# Mutating an antibody against a DUF424 protein

The target is a DUF424 domain-containing protein from Candidatus Marsarchaeota group 2.

Target sequence: MVNRFTSEEATYVVVCEEALVNKELEKGFFVDPRYFGGIQTDLDNALITAKEADYATLLGNRVVERAISLGICSPLSIRRIGKIMYAEVARV

Starting Fv, with heavy (HC) and light (LC) chains each numbered sequentially: VH: EVQLLESGGGLVQPGGSLRLSCAASGFFIIFNRMSWVRQAPGKGLEWVSAIYGPDGSTYYADSVKGRFTISRDNSKNTLYLQMNSLRDEDTAVYYCAKTSIFSRTPQFDDWGQGTLVTVSS VL: DIQMTQSPSSLSASVGDRVTITCQASQDISNYLNWYQQRPGKAPKLLIFEASRLETGVPSRFSGSGSGTDFTFTISSLQPEDIATYYCQQSYELPLTFGQGTKLEIK

The two are predicted to dock like this:
């Protein structure tokens, strides 16, 4: 799932594993479809979209692992909600 | 470590203007919901305004609509509150507060220490 | 607007006591109710969200319960560092509203 938000000041992309959308992860962490939903797409196209944005949030183990392998985010910048990885990325 | 540091408070006359700043560190404000909450001396808490991260939507309490403007500079990771047409009842400590994008509804996970605004002739 | 009413407005208790504070909403807010602690001269701190869920790092002596319109906040064994004002806050709809606060003092 990929969702794109454009404002006057920035582009913001969210890439989320489809299975996580509308689920509560650990400790009240809710994967709100308004932000983490969007258009279904293949993983690499979603990550290209995220790389081109000014800011991105990446949620899900497959998403984060692929993003690391493509050099979009660092393994050292990964955060976790229970067993689920996520990352926040800024272009500058 | 999430940190929020407000600044820009001071003494101002009724009808005057003031701009508050909130410098954020440990997270990106664009990924989160940011709010201003105020507390008049010796009184309780009152929500003032919010700007929600991804789409930048803004919201205001009725008591401040048309007079206050919330904004942010994502490159400086800083939240602002422009206050115009200030009144005596606007005298308060103004807090910057953060709500996680993962929260179902607005809860204020992290708060700054506040900046005092005094509106007095 | 949703009005939030706390009881009591103030209370004194001894270290080790069980302390109970209540909060009533003017309409059904499901479980969208948060509790904050504000120590003198400090910013508020979130203790409990969604009526009963403990925020990370908050001691287990704090708890919350309730749904609909009636909510309860409990400190199971009062500690000296718990001197503060406590606020409930509904997150059901805008404008977000707080209770008037409960000032807790230690004898």
């Amino acid at each position: 799932m990929v969702n794109r938000f454009t404002s006057e000041e920035a582009t913001y992309v969210v890439v989320c594993e489809e299975a996580l959308v509308n689920k509560e992860l650990e400790k009240g962490f809710f994967v709100d479809p308004r932000y983490f939903g969007g258009i279904q797409t293949d993983l690499d196209n979603a990550l290209i979209t995220a790389k081109e944005a000014d800011y991105a949030t990446l949620l899900g183990n497959r998403v984060v692992e692929r993003a690391i392998s493509l050099g979009i985010c660092s393994p050292l910048s990964i955060r976790r909600i229970g067993k689920i990885m996520y990352a926040e990325v800024a272009r500058v | 470590e999430v940190q929020l540091l407000e600044s820009g408070g001071g003494l101002v006359q009724p009808g005057g203007s003031l701009r508050l700043s909130c410098a954020a560190s440990g997270f990106f404000i664009i990924f989160n919901r940011m709010s201003w909450v105020r507390q008049a001396p010796g009184k309780g808490l009152e929500w003032v305004s919010a700007i929600y991260g991804p789409d930048g939507s803004t919201y205001y309490a009725d008591s401040v609509k048309g007079r206050f403007t919330i904004s942010r500079d994502n490159s400086k990771n800083t939240l602002y509150l422009q206050m115009n047409s200030l009144r005596d009842e606007d005298t308060a400590v103004y807090y910057c507060a953060k709500t996680s994008i993962f929260s179902r509804t607005p809860q204020f996970d992290d708060w700054g220490q506040g900046t005092l605004v005094t509106v007095s002739s | 607007d949703i009005q939030m009413t706390q009881s009591p407005s103030s209370l004194s208790a001894s270290v080790g006591d069980r302390v109970t504070i209540t909060c009533q909403a003017s309409q059904d807010i499901s479980n969208y109710l948060n509790w904050y602690q504000q120590r003198p001269g400090k910013a508020p701190k979130l203790l409990i969200f969604e009526a009963s869920r403990l925020e990370t790092g908050v001691p287990s002596r704090f708890s919350g319960s309730g749904s609909g319109t009636d909510f309860t906040f409990t400190i199971s064994s009062l500690q000296p560092e718990d001197i503060a004002t406590y606020y409930c806050q509904q997150s059901y709809e805008l404008p977000l509203t707080f209770g008037q606060g409960t000032k807790l003092e230690i004898k």

All structures and changes in binding here come from computation, not measurement.

## Round 1. What does HC Pro54Val do?

Predicted affinity falls, so the starting antibody remains the working design. In CDR-H2, the proline nestles against target Phe5, Tyr12 and Tyr35, whereas the valine variant cannot be placed reliably. Proline's compact ring may suit this aromatic cluster while also holding the loop in shape.

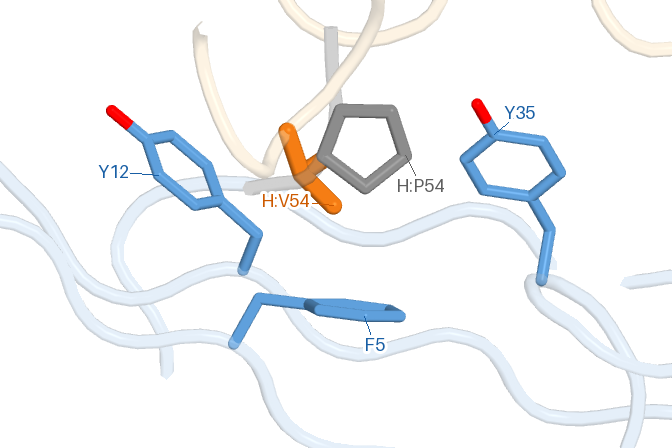
HC Pro54Val with target Phe5, Tyr12 and Tyr35, showing the old side chain in gray, the new in orange and target residues in blue. Each close-up shows one of several predicted models, with close polar atoms joined by dashes; the text goes by what most predictions agree on, which may be fewer bonds.

## Round 2. How does HC Arg104Leu fare?

It ranks lower and is dropped. This CDR-H3 arginine forms a salt bridge with target Glu24 and lies against target Phe30. Leucine is shorter and uncharged, so it could not make that bridge, though its actual position is uncertain.

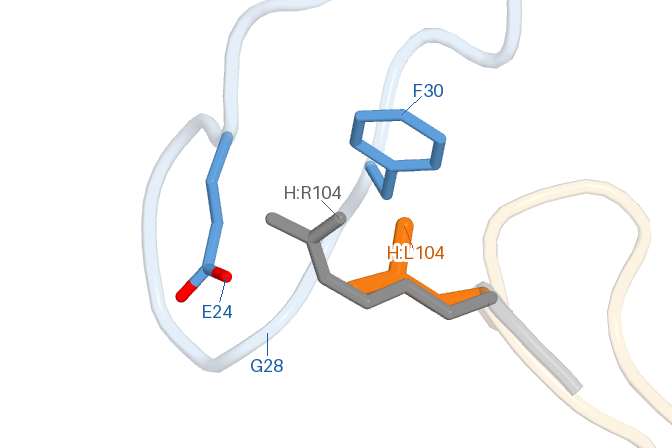
HC Arg104Leu, overlaid on the earlier pose, with target Glu24, Gly28 and Phe30.

## Round 3. What about HC Ile30Phe + HC Phe102Leu?

Computed binding goes down, and neither stays. HC Ile30, in CDR-H1, touches target Tyr55. HC Phe102, in CDR-H3, sits among target Phe29, Phe36, Ile81 and Tyr86, and its backbone hydrogen-bonds to that of target Phe30. Leucine might underfill this hydrophobic pocket, but the pose is unreliable and neither mutation can be singled out.

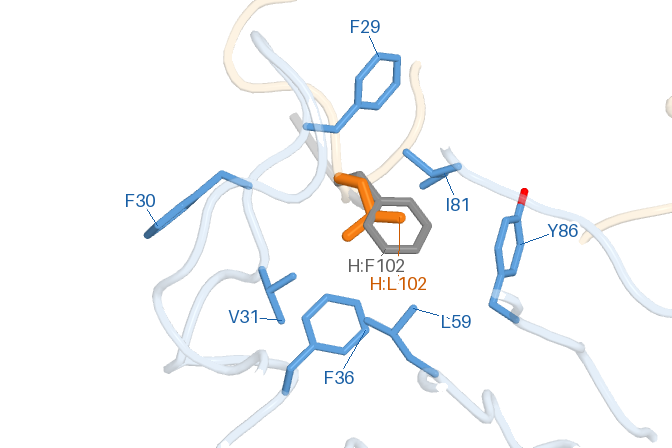
HC Phe102Leu with target Phe29, Phe36, Ile81 and Tyr86.

## Round 4. How does HC Arg104Lys compare?

Predicted affinity falls with lysine, which yields no dependable pose and is discarded. The positive charge survives, so charge alone seems insufficient. Arginine's flat guanidinium group may be better suited to lying against target Phe30 near Glu24.

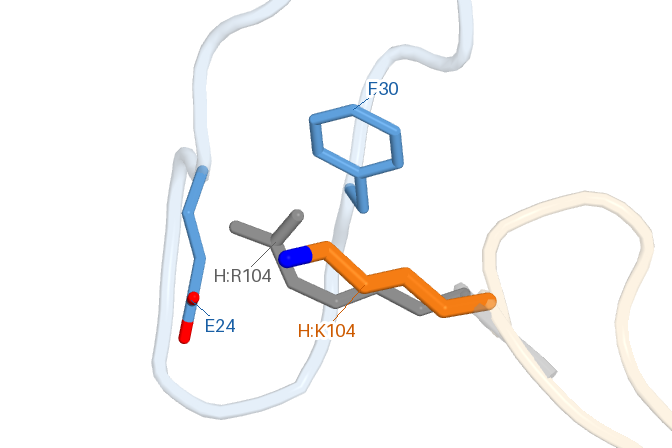
HC Arg104Lys with target Glu24 and Phe30.

## Round 5. What follows from HC Phe102Trp?

The variant ranks lower, so phenylalanine stays. Tryptophan's double ring may be too bulky for the pocket around target Phe29 and Phe36, although the model gives no trustworthy placement to confirm this.

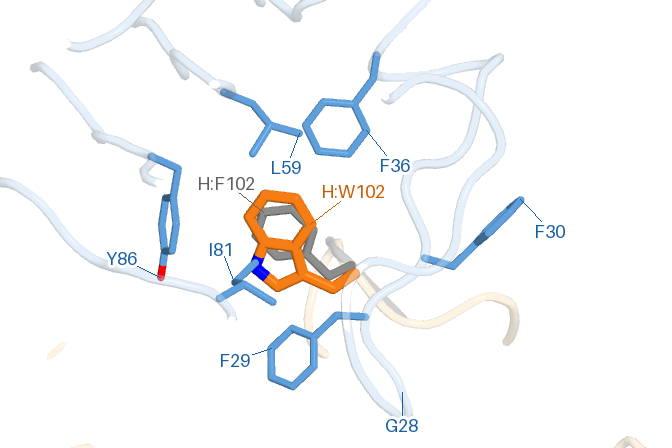
HC Phe102Trp with target Phe29, Phe36, Ile81 and Tyr86.

## Round 6. What do HC Phe28Tyr + LC Arg53Tyr do?

Computed binding goes up, and both enter the working design. In CDR-H1, HC Tyr28 keeps the phenylalanine's contact with target Ala90 but loses the one with Glu88. In CDR-L2, LC residue 53 trades a salt bridge with target Glu24 for packing against Lys27. A tyrosine ring may suit that lysine's hydrocarbon stem better than another positive group nearby, but either mutation could account for the gain.

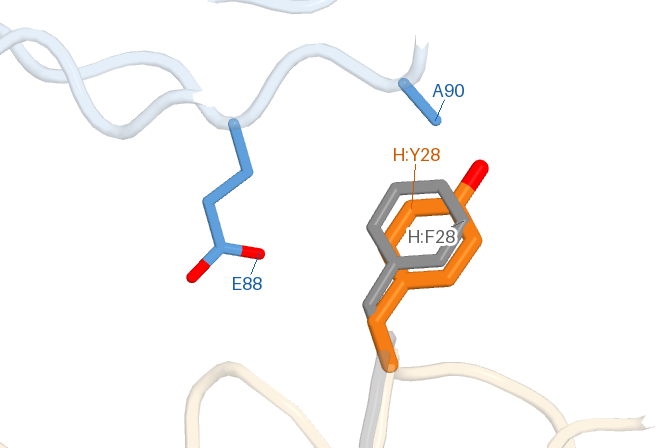
HC Phe28Tyr with target Glu88 and Ala90.

## Round 7. How does HC Gln107Arg fare?

Predicted affinity rises sharply, and the mutation is carried forward. The CDR-H3 glutamine has no lasting contact with the target, while arginine rests against target Gly28 and hydrogen-bonds to its backbone. Glycine leaves its backbone accessible, which probably suits a long hydrogen-bond donor. HC Phe102 also gains contact with target Leu59, suggesting a better-seated loop.

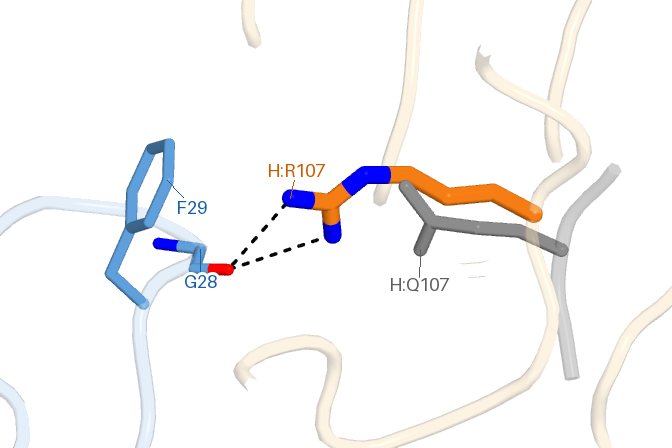
HC Gln107Arg with target Gly28 and Phe29.

## Round 8. What about HC Tyr28Val + LC Glu50Pro?

The pair ranks far lower and is set aside. HC Val28 keeps a contact that tyrosine now makes with target Tyr55 and adds a backbone hydrogen bond to target Glu88, but loses Ala90. In CDR-L2, LC Pro50 removes a negative charge near target Glu24 and touches Lys27. These contacts hardly explain so large a drop; losing the ring or constraining the loop with proline could each contribute.

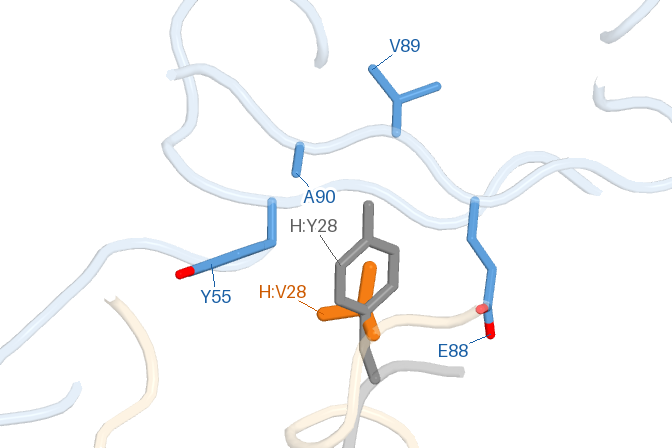
HC Tyr28Val with target Tyr55, Glu88 and Ala90.

## Round 9. What comes of HC Ile30Leu + HC Gly53Trp?

Computed binding goes down, leaving the working design unchanged. HC Ile30 touches target Tyr12 in the current model, and leucine adds Tyr55. In CDR-H2, tryptophan replaces a glycine with no stable contacts, reaching target Phe5, Val14 and Tyr35. Meanwhile, HC Phe31 loses target Tyr12. The added bulk may displace existing packing, though the two mutations' effects cannot be separated.

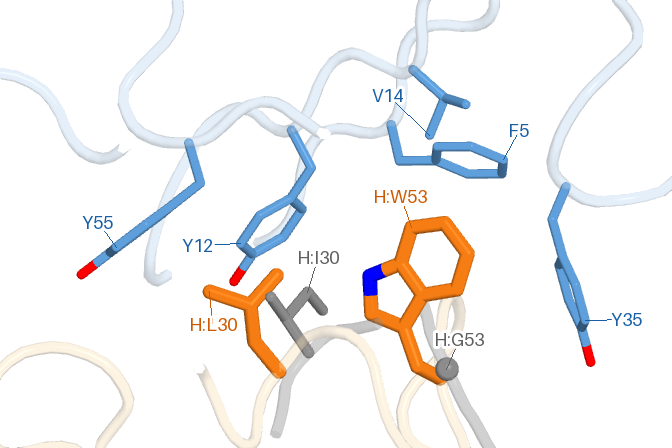
HC Ile30Leu + HC Gly53Trp with target Phe5, Tyr12, Val14, Tyr35 and Tyr55.

## Round 10. What does HC Ile30Trp do?

Predicted affinity holds about level, and isoleucine is retained. Tryptophan keeps target Tyr12 and adds Tyr55, but neighboring HC Phe31 shifts from target Tyr12, Tyr55 and Ala56 to Phe36 and Thr57. The larger ring appears to redistribute the packing without improving it.

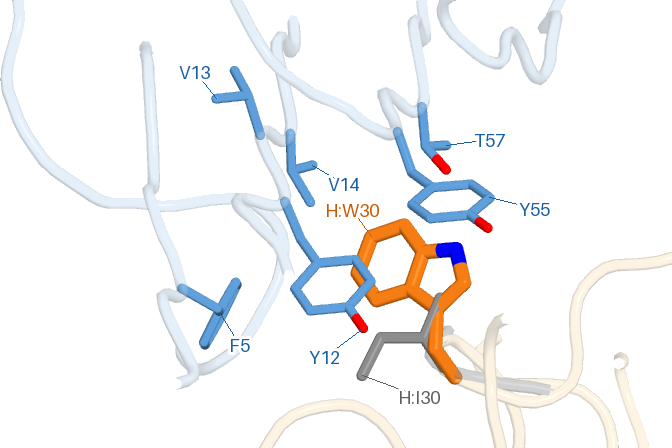
HC Ile30Trp with target Tyr12, Tyr55 and Thr57.

## Round 11. How do HC Phe27Arg + HC Ser57Asp compare?

They rank higher and join the working design. Neither original residue engages the target consistently. HC Arg27, in CDR-H1, forms a salt bridge with target Glu88 and lies against Arg79 despite their shared charge. In CDR-H2, HC Asp57 pairs with target Arg34, as HC Asp55 now does too, and HC Arg33 no longer sits close to that positive residue. Better charge matching is a plausible explanation, with each mutation's share unknown.

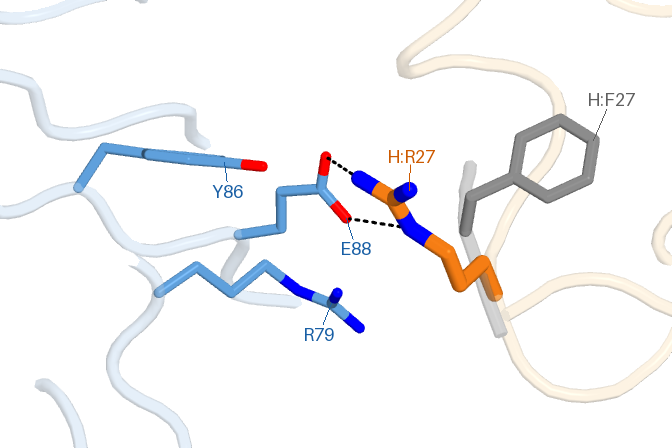
HC Phe27Arg with target Arg79, Tyr86 and Glu88.

## Round 12. What happens with HC Arg104Tyr?

Computed binding goes down steeply, so arginine stays. Both residues lie against target Phe30, and the arginine's bridge to Glu24 is already absent from the working design. The contacts therefore leave the loss unexplained, though arginine's shape and charge may both matter.

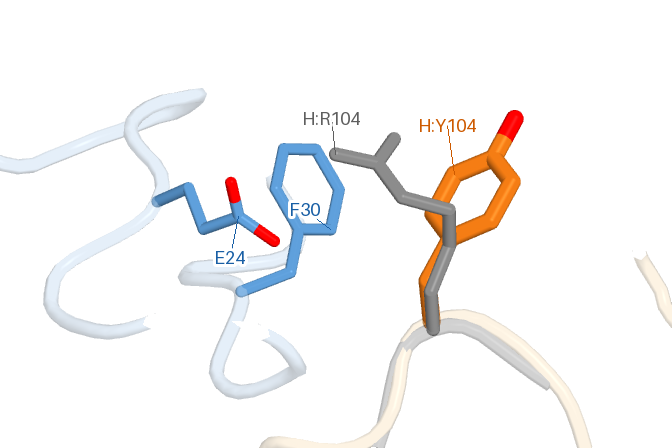
HC Arg104Tyr with target Glu24 and Phe30.

## Round 13. What about HC Ser103Lys + HC Arg104Tyr?

This combination ranks far lower and is dropped. The CDR-H3 serine only grazes target Gly28, the arginine rests on target Phe30, and the variant's pose is unresolved. The tyrosine is costly by itself, and a positive charge next door evidently does not make up for it.

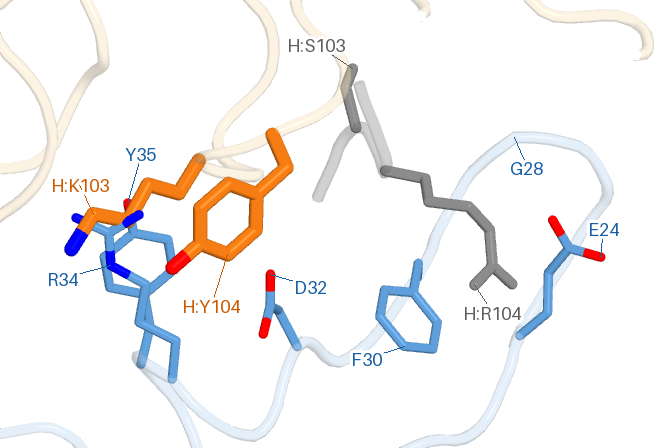
HC Ser103Lys + HC Arg104Tyr, overlaid on the earlier pose, with target Glu24, Gly28, Phe30 and Arg34.

## Round 14. How does HC Arg104Asn fare?

Predicted affinity falls a long way, and the mutation is discarded. Asparagine is polar but short and neutral, so it probably cannot cover target Phe30 as arginine does. No reliable pose is available to check this.

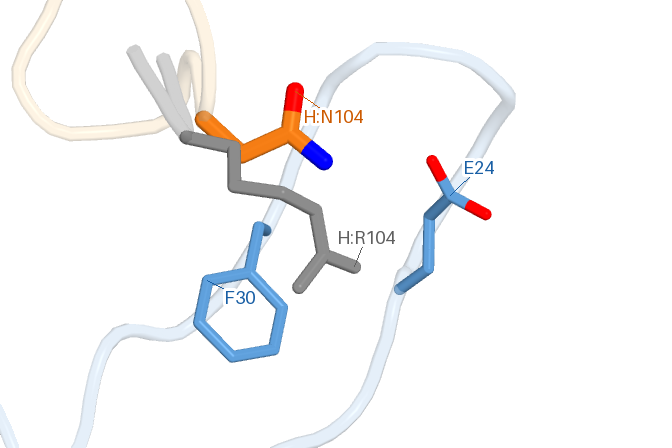
HC Arg104Asn with target Glu24 and Phe30.

## Round 15. What does HC Arg107Gln do?

The reversion ranks much lower, so arginine remains. Glutamine loses both the packing and the hydrogen bond at target Gly28, and HC Phe102 loses target Leu59. HC framework residues Arg72 and Asn74 gain polar contacts with target Glu9, apparently without compensating. This mirrors round 7 and supports the value of reaching the glycine's backbone.

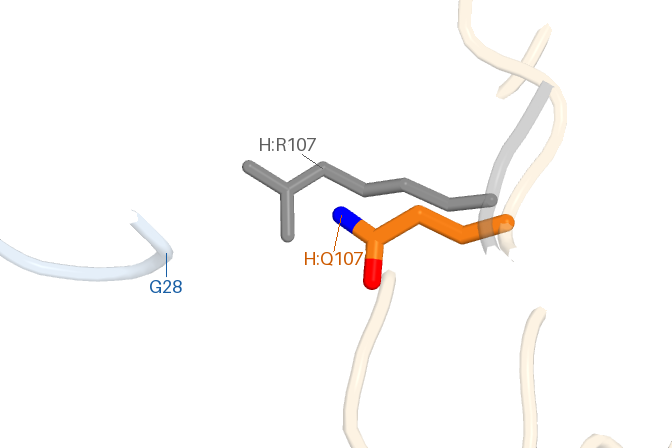
HC Arg107Gln with target Gly28.

## Round 16. What follows from HC Arg104Phe + LC Tyr53Asp?

Computed binding goes down heavily, and neither is kept. The mutations replace the arginine on target Phe30 and the ring on target Lys27, leaving no dependable pose. Other replacements of HC Arg104 make that change a suspect, but the aspartate could also be repelled by target Glu24.

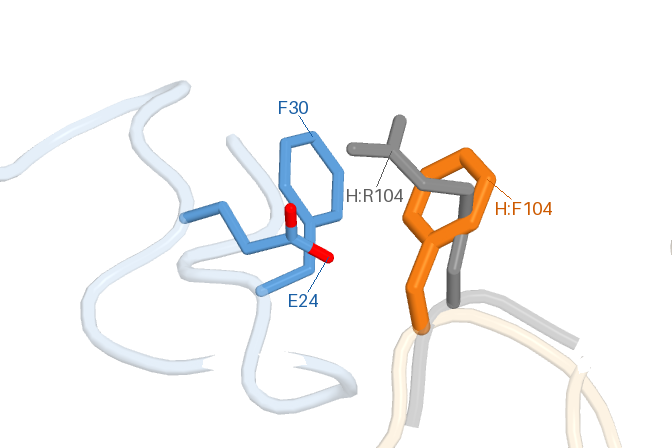
HC Arg104Phe, overlaid on the earlier pose, with target Glu24 and Phe30.

## Round 17. How does HC Phe31Leu compare?

Predicted affinity falls, and phenylalanine stays. Its CDR-H1 ring spans target Tyr12, Tyr55, Ala56 and Glu88, whereas leucine only brushes Thr57. HC Ile30 also loses target Tyr55, and HC Asp55 loses target Phe5 and Arg34. The broad ring seems to steady its neighbors against these strands.

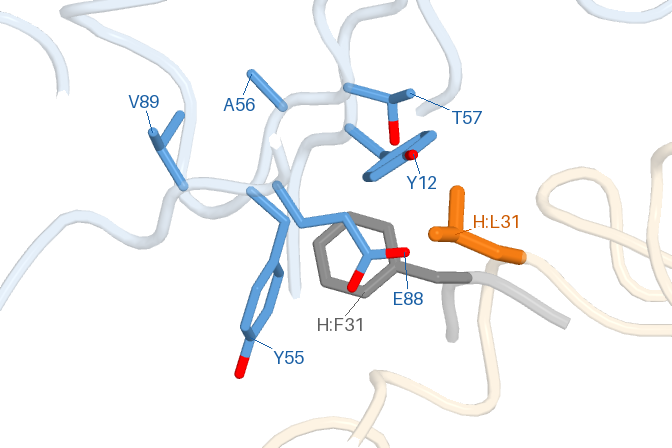
HC Phe31Leu with target Tyr12, Tyr55, Ala56, Thr57 and Glu88.

## Which design ranks highest overall?

The design from round 11 does, carrying HC Phe27Arg + HC Phe28Tyr + HC Ser57Asp + HC Gln107Arg + LC Arg53Tyr. It ranks far higher than the start, and its interface is modelled with confidence.

Final sequence: VH: EVQLLESGGGLVQPGGSLRLSCAASGRYIIFNRMSWVRQAPGKGLEWVSAIYGPDGDTYYADSVKGRFTISRDNSKNTLYLQMNSLRDEDTAVYYCAKTSIFSRTPRFDDWGQGTLVTVSS VL: DIQMTQSPSSLSASVGDRVTITCQASQDISNYLNWYQQRPGKAPKLLIFEASYLETGVPSRFSGSGSGTDFTFTISSLQPEDIATYYCQQSYELPLTFGQGTKLEIK

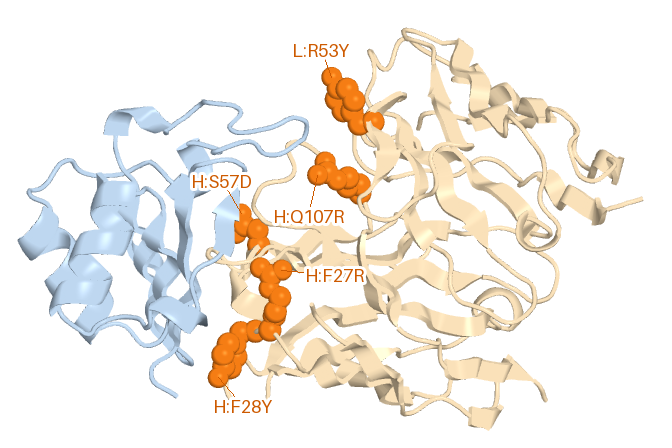
The final complex, with the target pale blue, the binder pale orange and side chains that differ from the start as orange spheres.

## What does this target want from a binder?

The predictions favor closely fitting rings on the target's hydrophobic surfaces: HC Phe102 in the pocket of Phe29, Phe36, Leu59, Ile81 and Tyr86, HC Phe31 across Tyr12 and Tyr55, and HC Pro54 among Phe5, Tyr12 and Tyr35. They also favor two CDR-H3 arginines, HC Arg107 at the backbone of target Gly28 and HC Arg104 against target Phe30.

Around this core, they favor HC Arg27 by target Glu88 together with HC Asp57 by target Arg34, and HC Tyr28 on target Ala90 together with LC Tyr53 on target Lys27. The evidence supports these only as pairs.

The predictions argue against replacing either CDR-H3 arginine, even with lysine at HC 104, and against leucine at HC 31, valine at HC 54 or tryptophan at HC 102. Extra bulk at HC 30 brings no computed gain, and new contacts seem to offer little when they displace existing ones.